Designing a minibinder for a DNA methyltransferase

The target is methylated-DNA--[protein]-cysteine S-methyltransferase from Fundicoccus ignavus.

Target sequence: MEIYSYQQLISNERILKMRTVLYGGITHNHSVPVIVSEKGLVYIGSFNESLQEAKLFVDSKGLFTFQEKSPLLTRALEELDEYLDGIRNEFSTAIDFQWGSPFQQLVWSELLKVPFGNSSNYSEIAIAIGRPKAVRAVGTAIGNNPISIIVPCHRILTKSGHLGGYSGGLSMKETLLKTESISYKA

Starting binder sequence: SSDIGKVFTSTEDGITAEVEVIKVSDNERTLKVTATDKDGVKTVREATMPRKSKKPNLKPSINVDKNGDYYVIIKQ

This is the structural model for those sequences.
């Protein structure tokens, strides 16, 4: 929100609160919203989440303004559509975490190491980040992942192999696991 | 007007602010303000300022608060 004092409006001075430029679009398959900066991926939402809903959520997280086109957005949308079509296993688009505590970003960065077609569990993530007793906090951080699919929180199962949770709903988690041929217990 | 397209720049702590005149009327100038950080991340706003002289002499500076929010300050 832009704020001018009365003194600034009638004087030779302006103070402008700046807004990071983002670009948003939606995939053809499963209607997944994608938001990028000039640097990389900022947000990937859930199946059938509208672009408007995604923009409202992201806008609550920082000072942003949206434009419609960028080459990076176009590439990210294409790669995600290819993944959802089952013909892509890897992504080229960089990650740009625009929010999240240091602990959250540590967890999300560790998720990136779990490869396509493989799973891990909440305890293994906690151990890998040097916080073996923080399993519940790790689970909460995983649930707050801003970049669905590409930061692969769906690859994290319970120690017994059950689904656990998923912020986009268990139906979406199952779809992603089946896309990658990852075994799990219903 | 000869003012449109003029850019005024400041670089502070690896952040570059660029203030471009994009529209001129009798009473005011419309400015596009862009800040670019070390990583190439752009932030942008538009503003208007009173047209108090025939030629613009805009002096941008940058403040970042403790929450990480950017402010561009423009004086003429």
């Amino acid at each position: 929100m832009e704020i001018y004092s009365y003194q600034q409006l009638i004087s030779n001075e302006r103070i402008l609160k700046m807004r990071t430029v983002l670009y948003g679009g939606i995939t053809h398959n499963h209607s997944v919203p994608v938001i990028v900066s000039e640097k990389g991926l900022v947000y990937i939402g859930s199946f059938n989440e509208s672009l408007q809903e995604a923009k409202l959520f992201v806008d609550s997280k920082g000072l942003f303004t949206f434009q419609e086109k960028s080459p990076l957005l176009t590439r990210a949308l294409e790669e995600l559509d290819e993944y959802l079509d089952g013909i892509r296993n890897e992504f080229s688009t960089a990650i740009d975490f625009q929010w999240g505590s240091p602990f959250q970003q540590l967890v999300w960065s560790e998720l990136l190491k779990v490869p396509f077609g493989n799973s891990s569990n909440y305890s293994e993530i906690a151990i890998a980040i040097g916080r073996p007793k923080a399993v519940r906090a790790v689970g909460t951080a995983i649930g707050n992942n801003p970049i669905s699919i590409i930061v692969p929180c769906h690859r994290i199962l319970t120690k017994s192999g059950h689904l656990g949770g998923y912020s986009g709903g268990l139906s979406m988690k199952e779809t992603l696991l089946k896309t990658e041929s990852i075994s799990y217990k219903a | 007007s000869s003012d449109i397209g003029k850019v005024f720049t400041s670089t502070e702590d690896g952040i570059t602010a660029e203030v471009e005149v994009i529209k001129v009327s009798d009473n005011e100038r419309t400015l596009k303000v862009t800040a670019t950080d070390k990583d190439g991340v752009k932030t942008v706003r538009e503003a208007t300022m009173p047209r108090k002289s025939k030629k613009p002499n805009l002096k941008p500076s940058i403040n970042v608060d403790k929450n990480g929010d950017y402010y561009v300050i423009i004086k003429q």

All the structures and binding outcomes here come from computation, and none has been measured.

We begin with K75E, on the binder's sixth strand, where Lys75 rests against the target's Glu13. The substitution is predicted to be neutral, and the starting design remains the parent, the one we build on. The new glutamate puts a negative charge near Glu13, apparently at little cost.

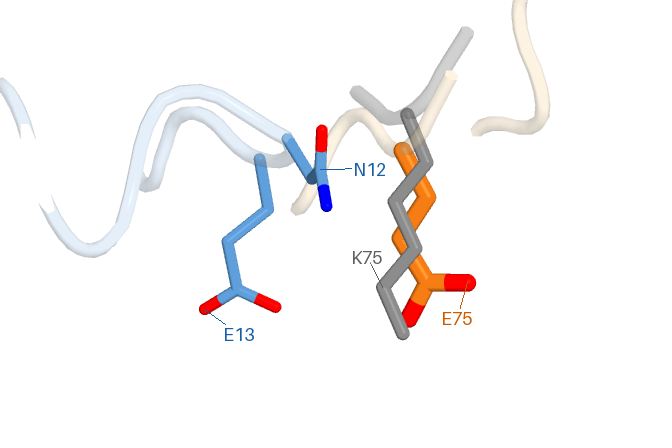
K75E is shown near target Asn12 and Glu13, with the old side chain gray, the new one orange and target residues blue. Dashes in these pictures mark polar contacts in a single prediction; the text counts only contacts that most of the models share.

On the same strand, V72W replaces a valine that makes a backbone hydrogen bond with target Leu16 and touches target Met18. This variant is expected to be a weaker binder. The model cannot place it reliably on the target, perhaps because tryptophan's large ring crowds the paired strands.

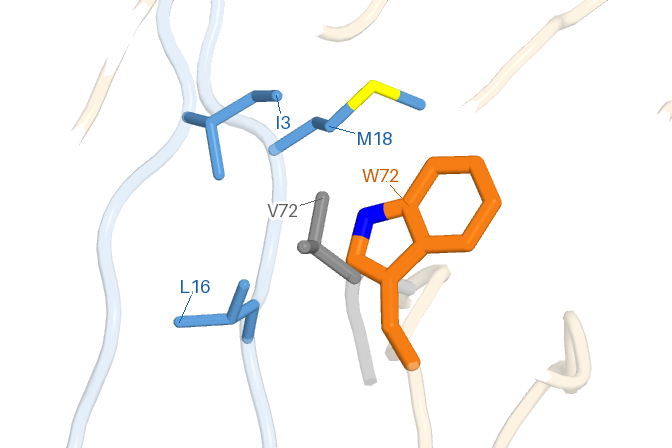
V72W is shown with target Ile3, Leu16 and Met18.

T43I takes us to the binder's fourth strand, where Thr43 lies against target Met18 and Arg19. Predicted affinity is lower, and no dependable arrangement of the complex emerges. Isoleucine adds bulk and removes a hydroxyl, and either could be responsible.

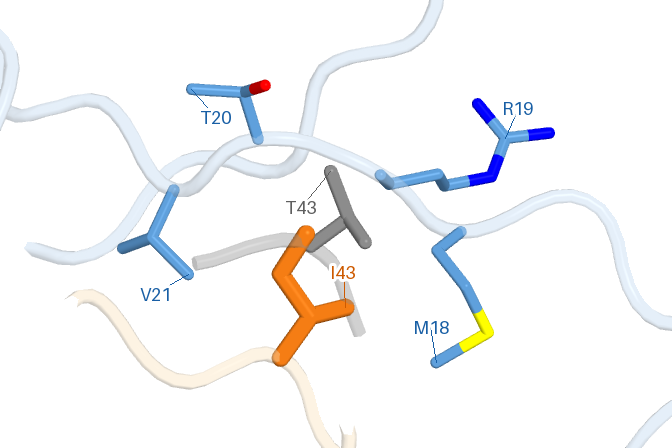
T43I appears beside target Met18, Arg19, Thr20 and Val21.

Farther along that strand, P50Y changes a proline that only grazes target Leu9, Ser11 and Arg14. By the model, the variant is less likely to bind. Its placement is uncertain, so we have no contacts to explain why. Proline may help shape the backbone, or tyrosine may not fit.

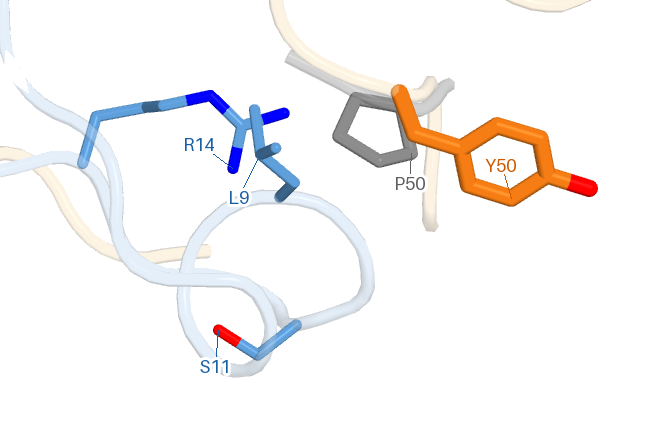
P50Y is laid onto the parent's pose, near target Leu9, Ser11 and Arg14.

Now consider T43S, again at the binder threonine that touches target Met18 and Arg19. This variant is predicted to bind more tightly, and it becomes the parent. Ser43 keeps the Met18 contact and gives up Arg19. Nearby, binder Lys42 gains a contact with target Glu38, and binder Arg45 with target Leu16. Removing a methyl group plausibly lets the strand settle more comfortably against the target.

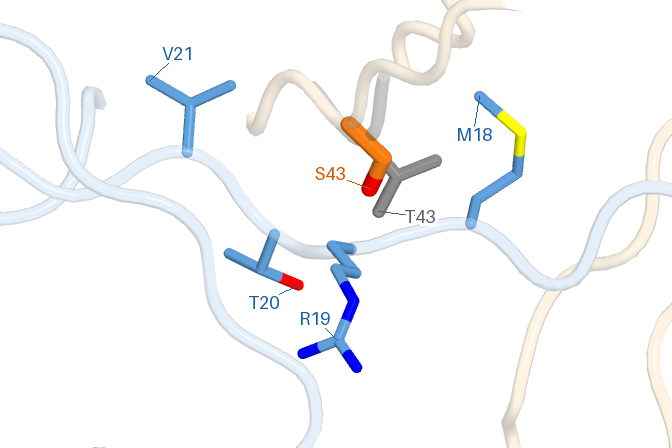
T43S appears beside target Met18, Arg19, Thr20 and Val21.

Next door, K42Q replaces a binder lysine that pairs its backbone with target Val21 and lies against both Val21 and Glu38. The substitution is predicted to be strongly deleterious. The model no longer finds a convincing complex. Glutamine can make the same backbone bond, so the likelier loss is the long, positive side chain beside an acidic target residue.

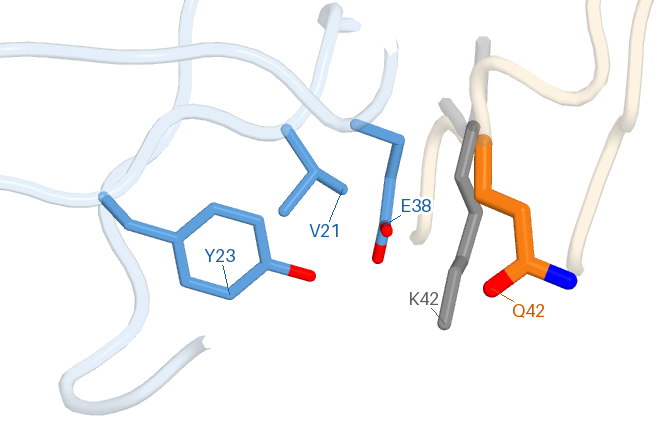
K42Q is laid onto the parent's pose, near target Val21, Tyr23 and Glu38.

In T48K, the outgoing binder threonine forms a hydrogen bond with target Tyr4, while its backbone bonds to target Arg14. The variant is predicted to bind more weakly. Lysine preserves the bond to Arg14 but loses the one to Tyr4, and binder Ser43 picks up a contact with target Arg19. That suggests threonine's short, hydroxyl-bearing side chain is the better match here.

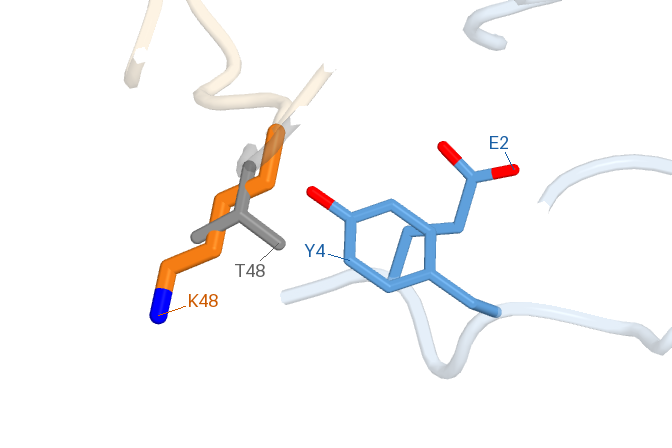
T48K is shown with target Glu2 and Tyr4.

Back on the sixth strand, I74N alters a binder isoleucine whose backbone pairs with target Arg14. Predicted affinity is much lower, and the binder has no well-defined position on the target. The backbone bond alone does not explain this. Isoleucine is hydrophobic and favors strands, whereas asparagine is polar and a poor strand former, so the substitution may unsettle the strand that presents that bond.

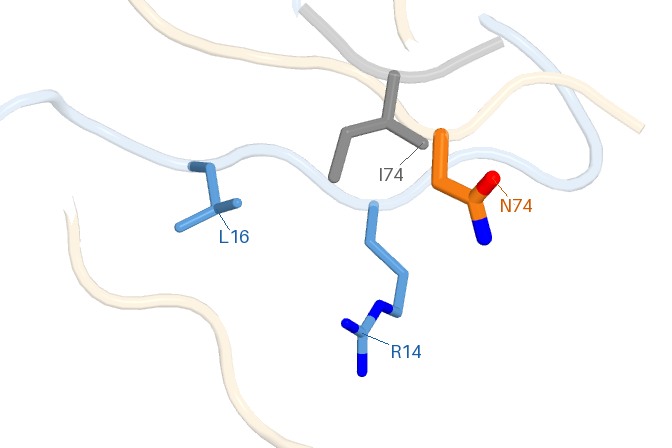
I74N is shown with target Arg14 and Leu16.

At the binder's C-terminus we have Q76Y. Gln76 touches target Asn12 and shares a backbone hydrogen bond with it. This variant is expected to be a far weaker binder. Tyrosine keeps both interactions and also reaches target Glu13, but the whole binder shifts. Binder Ala35 now meets target Met18, and binder Ser43 bonds to the Met18 backbone and touches target Leu63. Meanwhile, binder Asp39 loses its salt bridge to target Lys39, binder Val41 leaves that same lysine, and binder Lys42 loses its backbone bond to target Val21. Those distant losses seem to outweigh the gains.

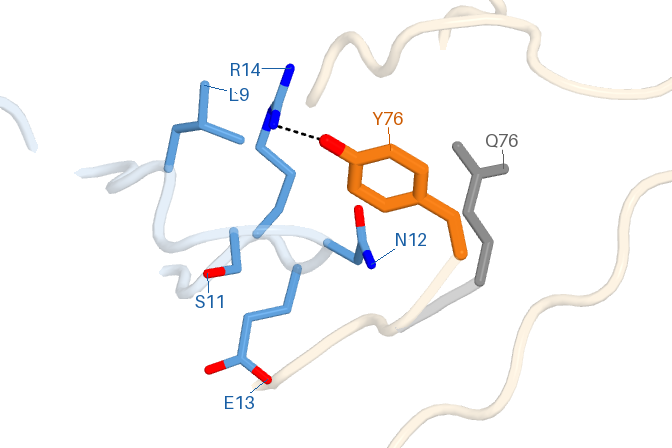
Q76Y is shown near target Asn12, Glu13 and Arg14, with the parent laid onto the new pose.

With S43E, we change the binder serine that sits against target Met18. The model makes this variant much less likely to bind, and gives it no trustworthy placement. Although target Arg19 is nearby, glutamate may be too long for this spot, or its charge too costly to bury.

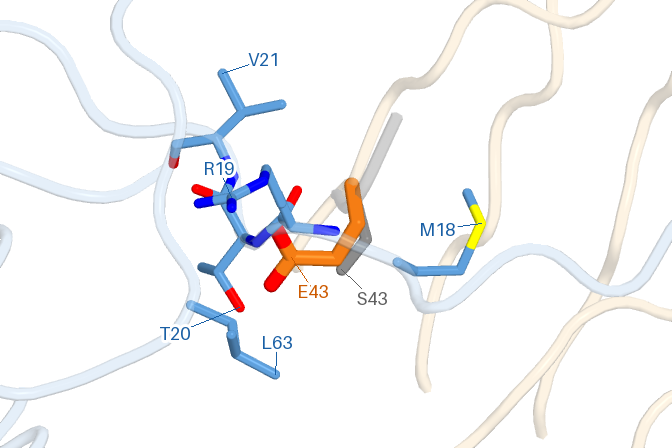
S43E is laid onto the parent's pose, near target Met18, Arg19 and Leu63.

K52Y lies in a binder loop, where Lys52 leans on target Asn12. The substitution is predicted to be beneficial, so it joins T43S in the parent. Tyrosine touches the same asparagine, and the contacts give no clear explanation. Its ring may offer a broader, less flexible surface than lysine does.

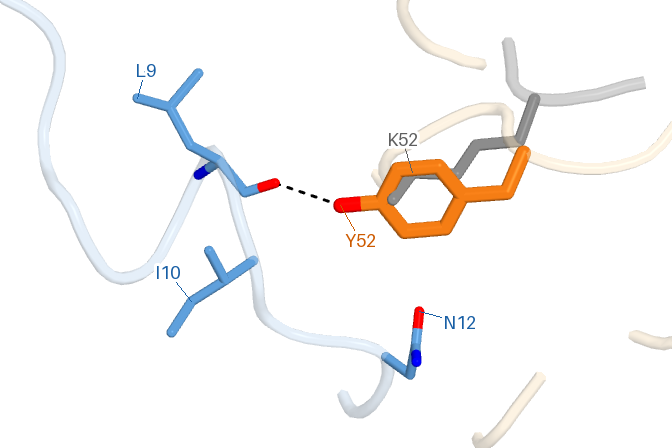
K52Y is shown with target Leu9, Ile10 and Asn12.

R45E reverses a charge on the fourth strand. Binder Arg45 contacts target Leu16, Met18 and Arg19, and hydrogen bonds to the backbone of target Lys17. Predicted affinity is higher, and we carry this substitution forward too. Glu45 gives up the Lys17 bond, keeps the other contacts and forms a salt bridge with Arg19. Elsewhere, binder Val41 gains target Ser37, and binder Asp69 loses target Leu63. The likely reason for the improvement is that repulsion between arginines has become attraction.

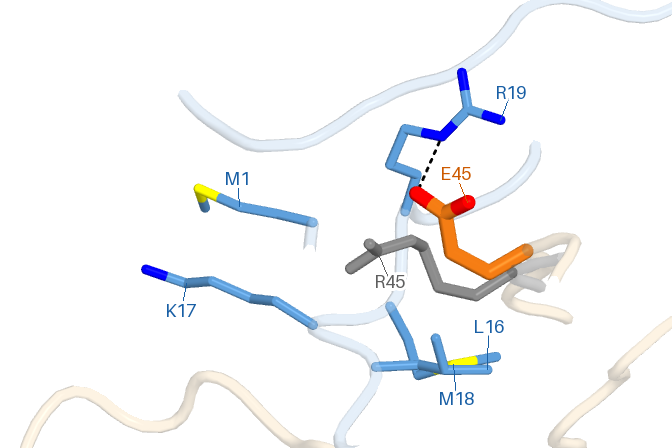
R45E appears beside target Leu16, Lys17, Met18 and Arg19.

S43V puts valine in place of the binder serine touching target Met18. This variant is predicted to bind much more weakly. Valine contacts both Met18 and Arg19, but binder Asp39 comes away from target Lys39, breaking their salt bridge, and binder Val41 loses target Ser37. Serine has fared better than every larger residue we have seen here, which suggests that extra bulk disturbs the seating of this end of the strand.

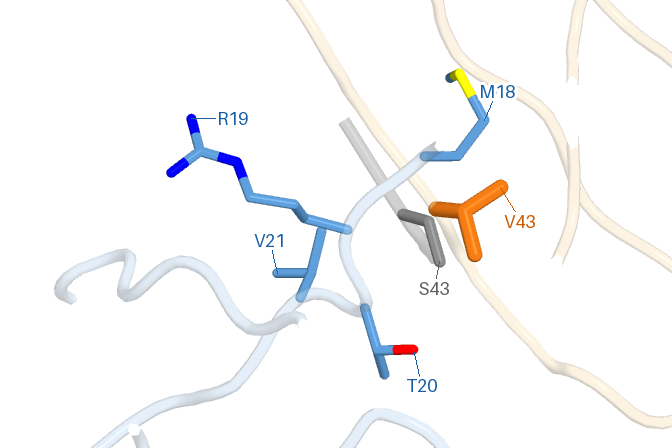
S43V appears beside target Met18, Arg19, Thr20 and Val21.

On the sixth strand, Y70I replaces a binder tyrosine that lies against target Met18 and pairs with its backbone. The predicted effect is strongly deleterious. Isoleucine retains those interactions and extends both to target Arg19. Binder Ala35 and Ser43 gain a contact and a hydrogen bond, respectively, with target Met18, and binder Asp37 forms a salt bridge with target Arg19. Yet binder Asp39 again parts from target Lys39, and binder Val41 from target Ser37. Those losses, or the missing aromatic ring, may matter more than the added contacts.

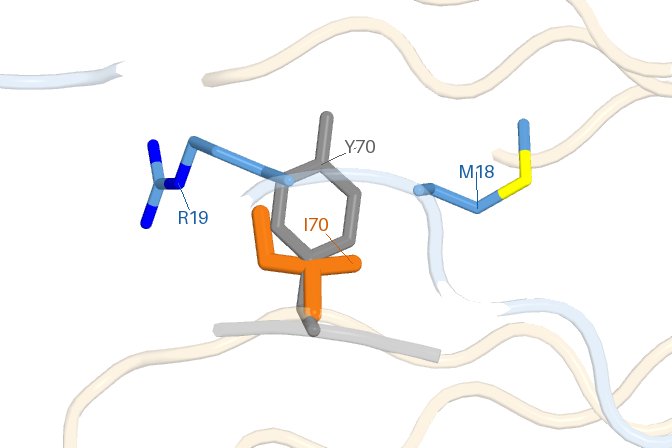
Y70I is shown with target Met18 and Arg19, with the parent laid onto the new pose.

I15R is on the binder's second strand, where its own Ile15 makes no consistent contact with the target. Predicted affinity is essentially unchanged, and we keep the parent. Arginine finds no lasting partner either, as we might expect away from the interface. Binder Glu45 loses touch with target Leu16, and binder Met49 with target Asn12, without evident cost.

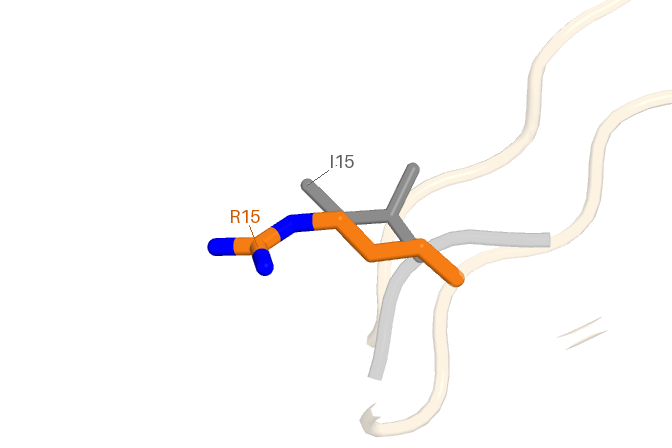
I15R is shown with no target residue close enough to draw.

The best design overall therefore carries T43S, K52Y and R45E. It is expected to be a much stronger binder than the starting design, and its interface is modelled with confidence.

Final binder sequence: SSDIGKVFTSTEDGITAEVEVIKVSDNERTLKVTATDKDGVKSVEEATMPRYSKKPNLKPSINVDKNGDYYVIIKQ

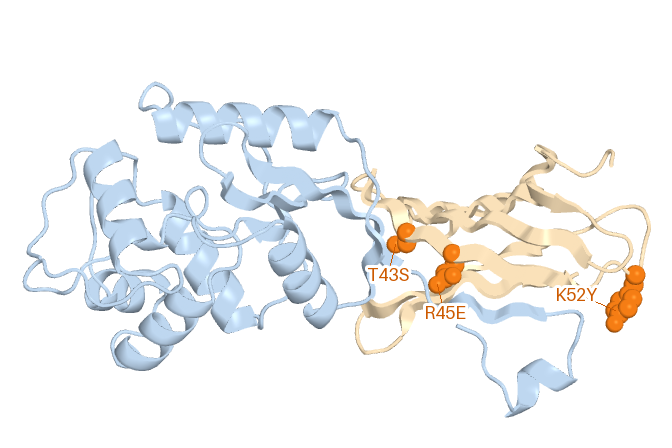
The final complex has the target in pale blue and the binder in pale orange, with side chains that differ from the start as orange spheres.

So what does this target want? The predictions favor a binder that pairs strands with the target's stretch from Asn12 to Val21. The backbones of binder Tyr70, Val72, Ile74 and Gln76 bond to target Met18, Leu16, Arg14 and Asn12, respectively, while binder Lys42 and Val44 pair with target Val21 and Arg19. Binder Val33, Ala47, Tyr70 and Val72 supply hydrophobic cover for the target's Leu16 and Met18.

Around that core, the predictions favor a small serine at binder position 43, lysine at 42 beside target Glu38, glutamate at 45 opposite target Arg19, and threonine at 48. They also favor tyrosine at 52, which hydrogen bonds to target Ser11 in the final model. The salt bridge from binder Asp39 to target Lys39 looks worth preserving, since several poorly faring variants lose it, although no substitution tests it directly.

They argue against larger side chains at binder position 43, tryptophan at 72, tyrosine at 50 or 76, asparagine at 74, and trading the ring at 70 for isoleucine. In these models, an added contact is a poor bargain when the binder comes loose somewhere else.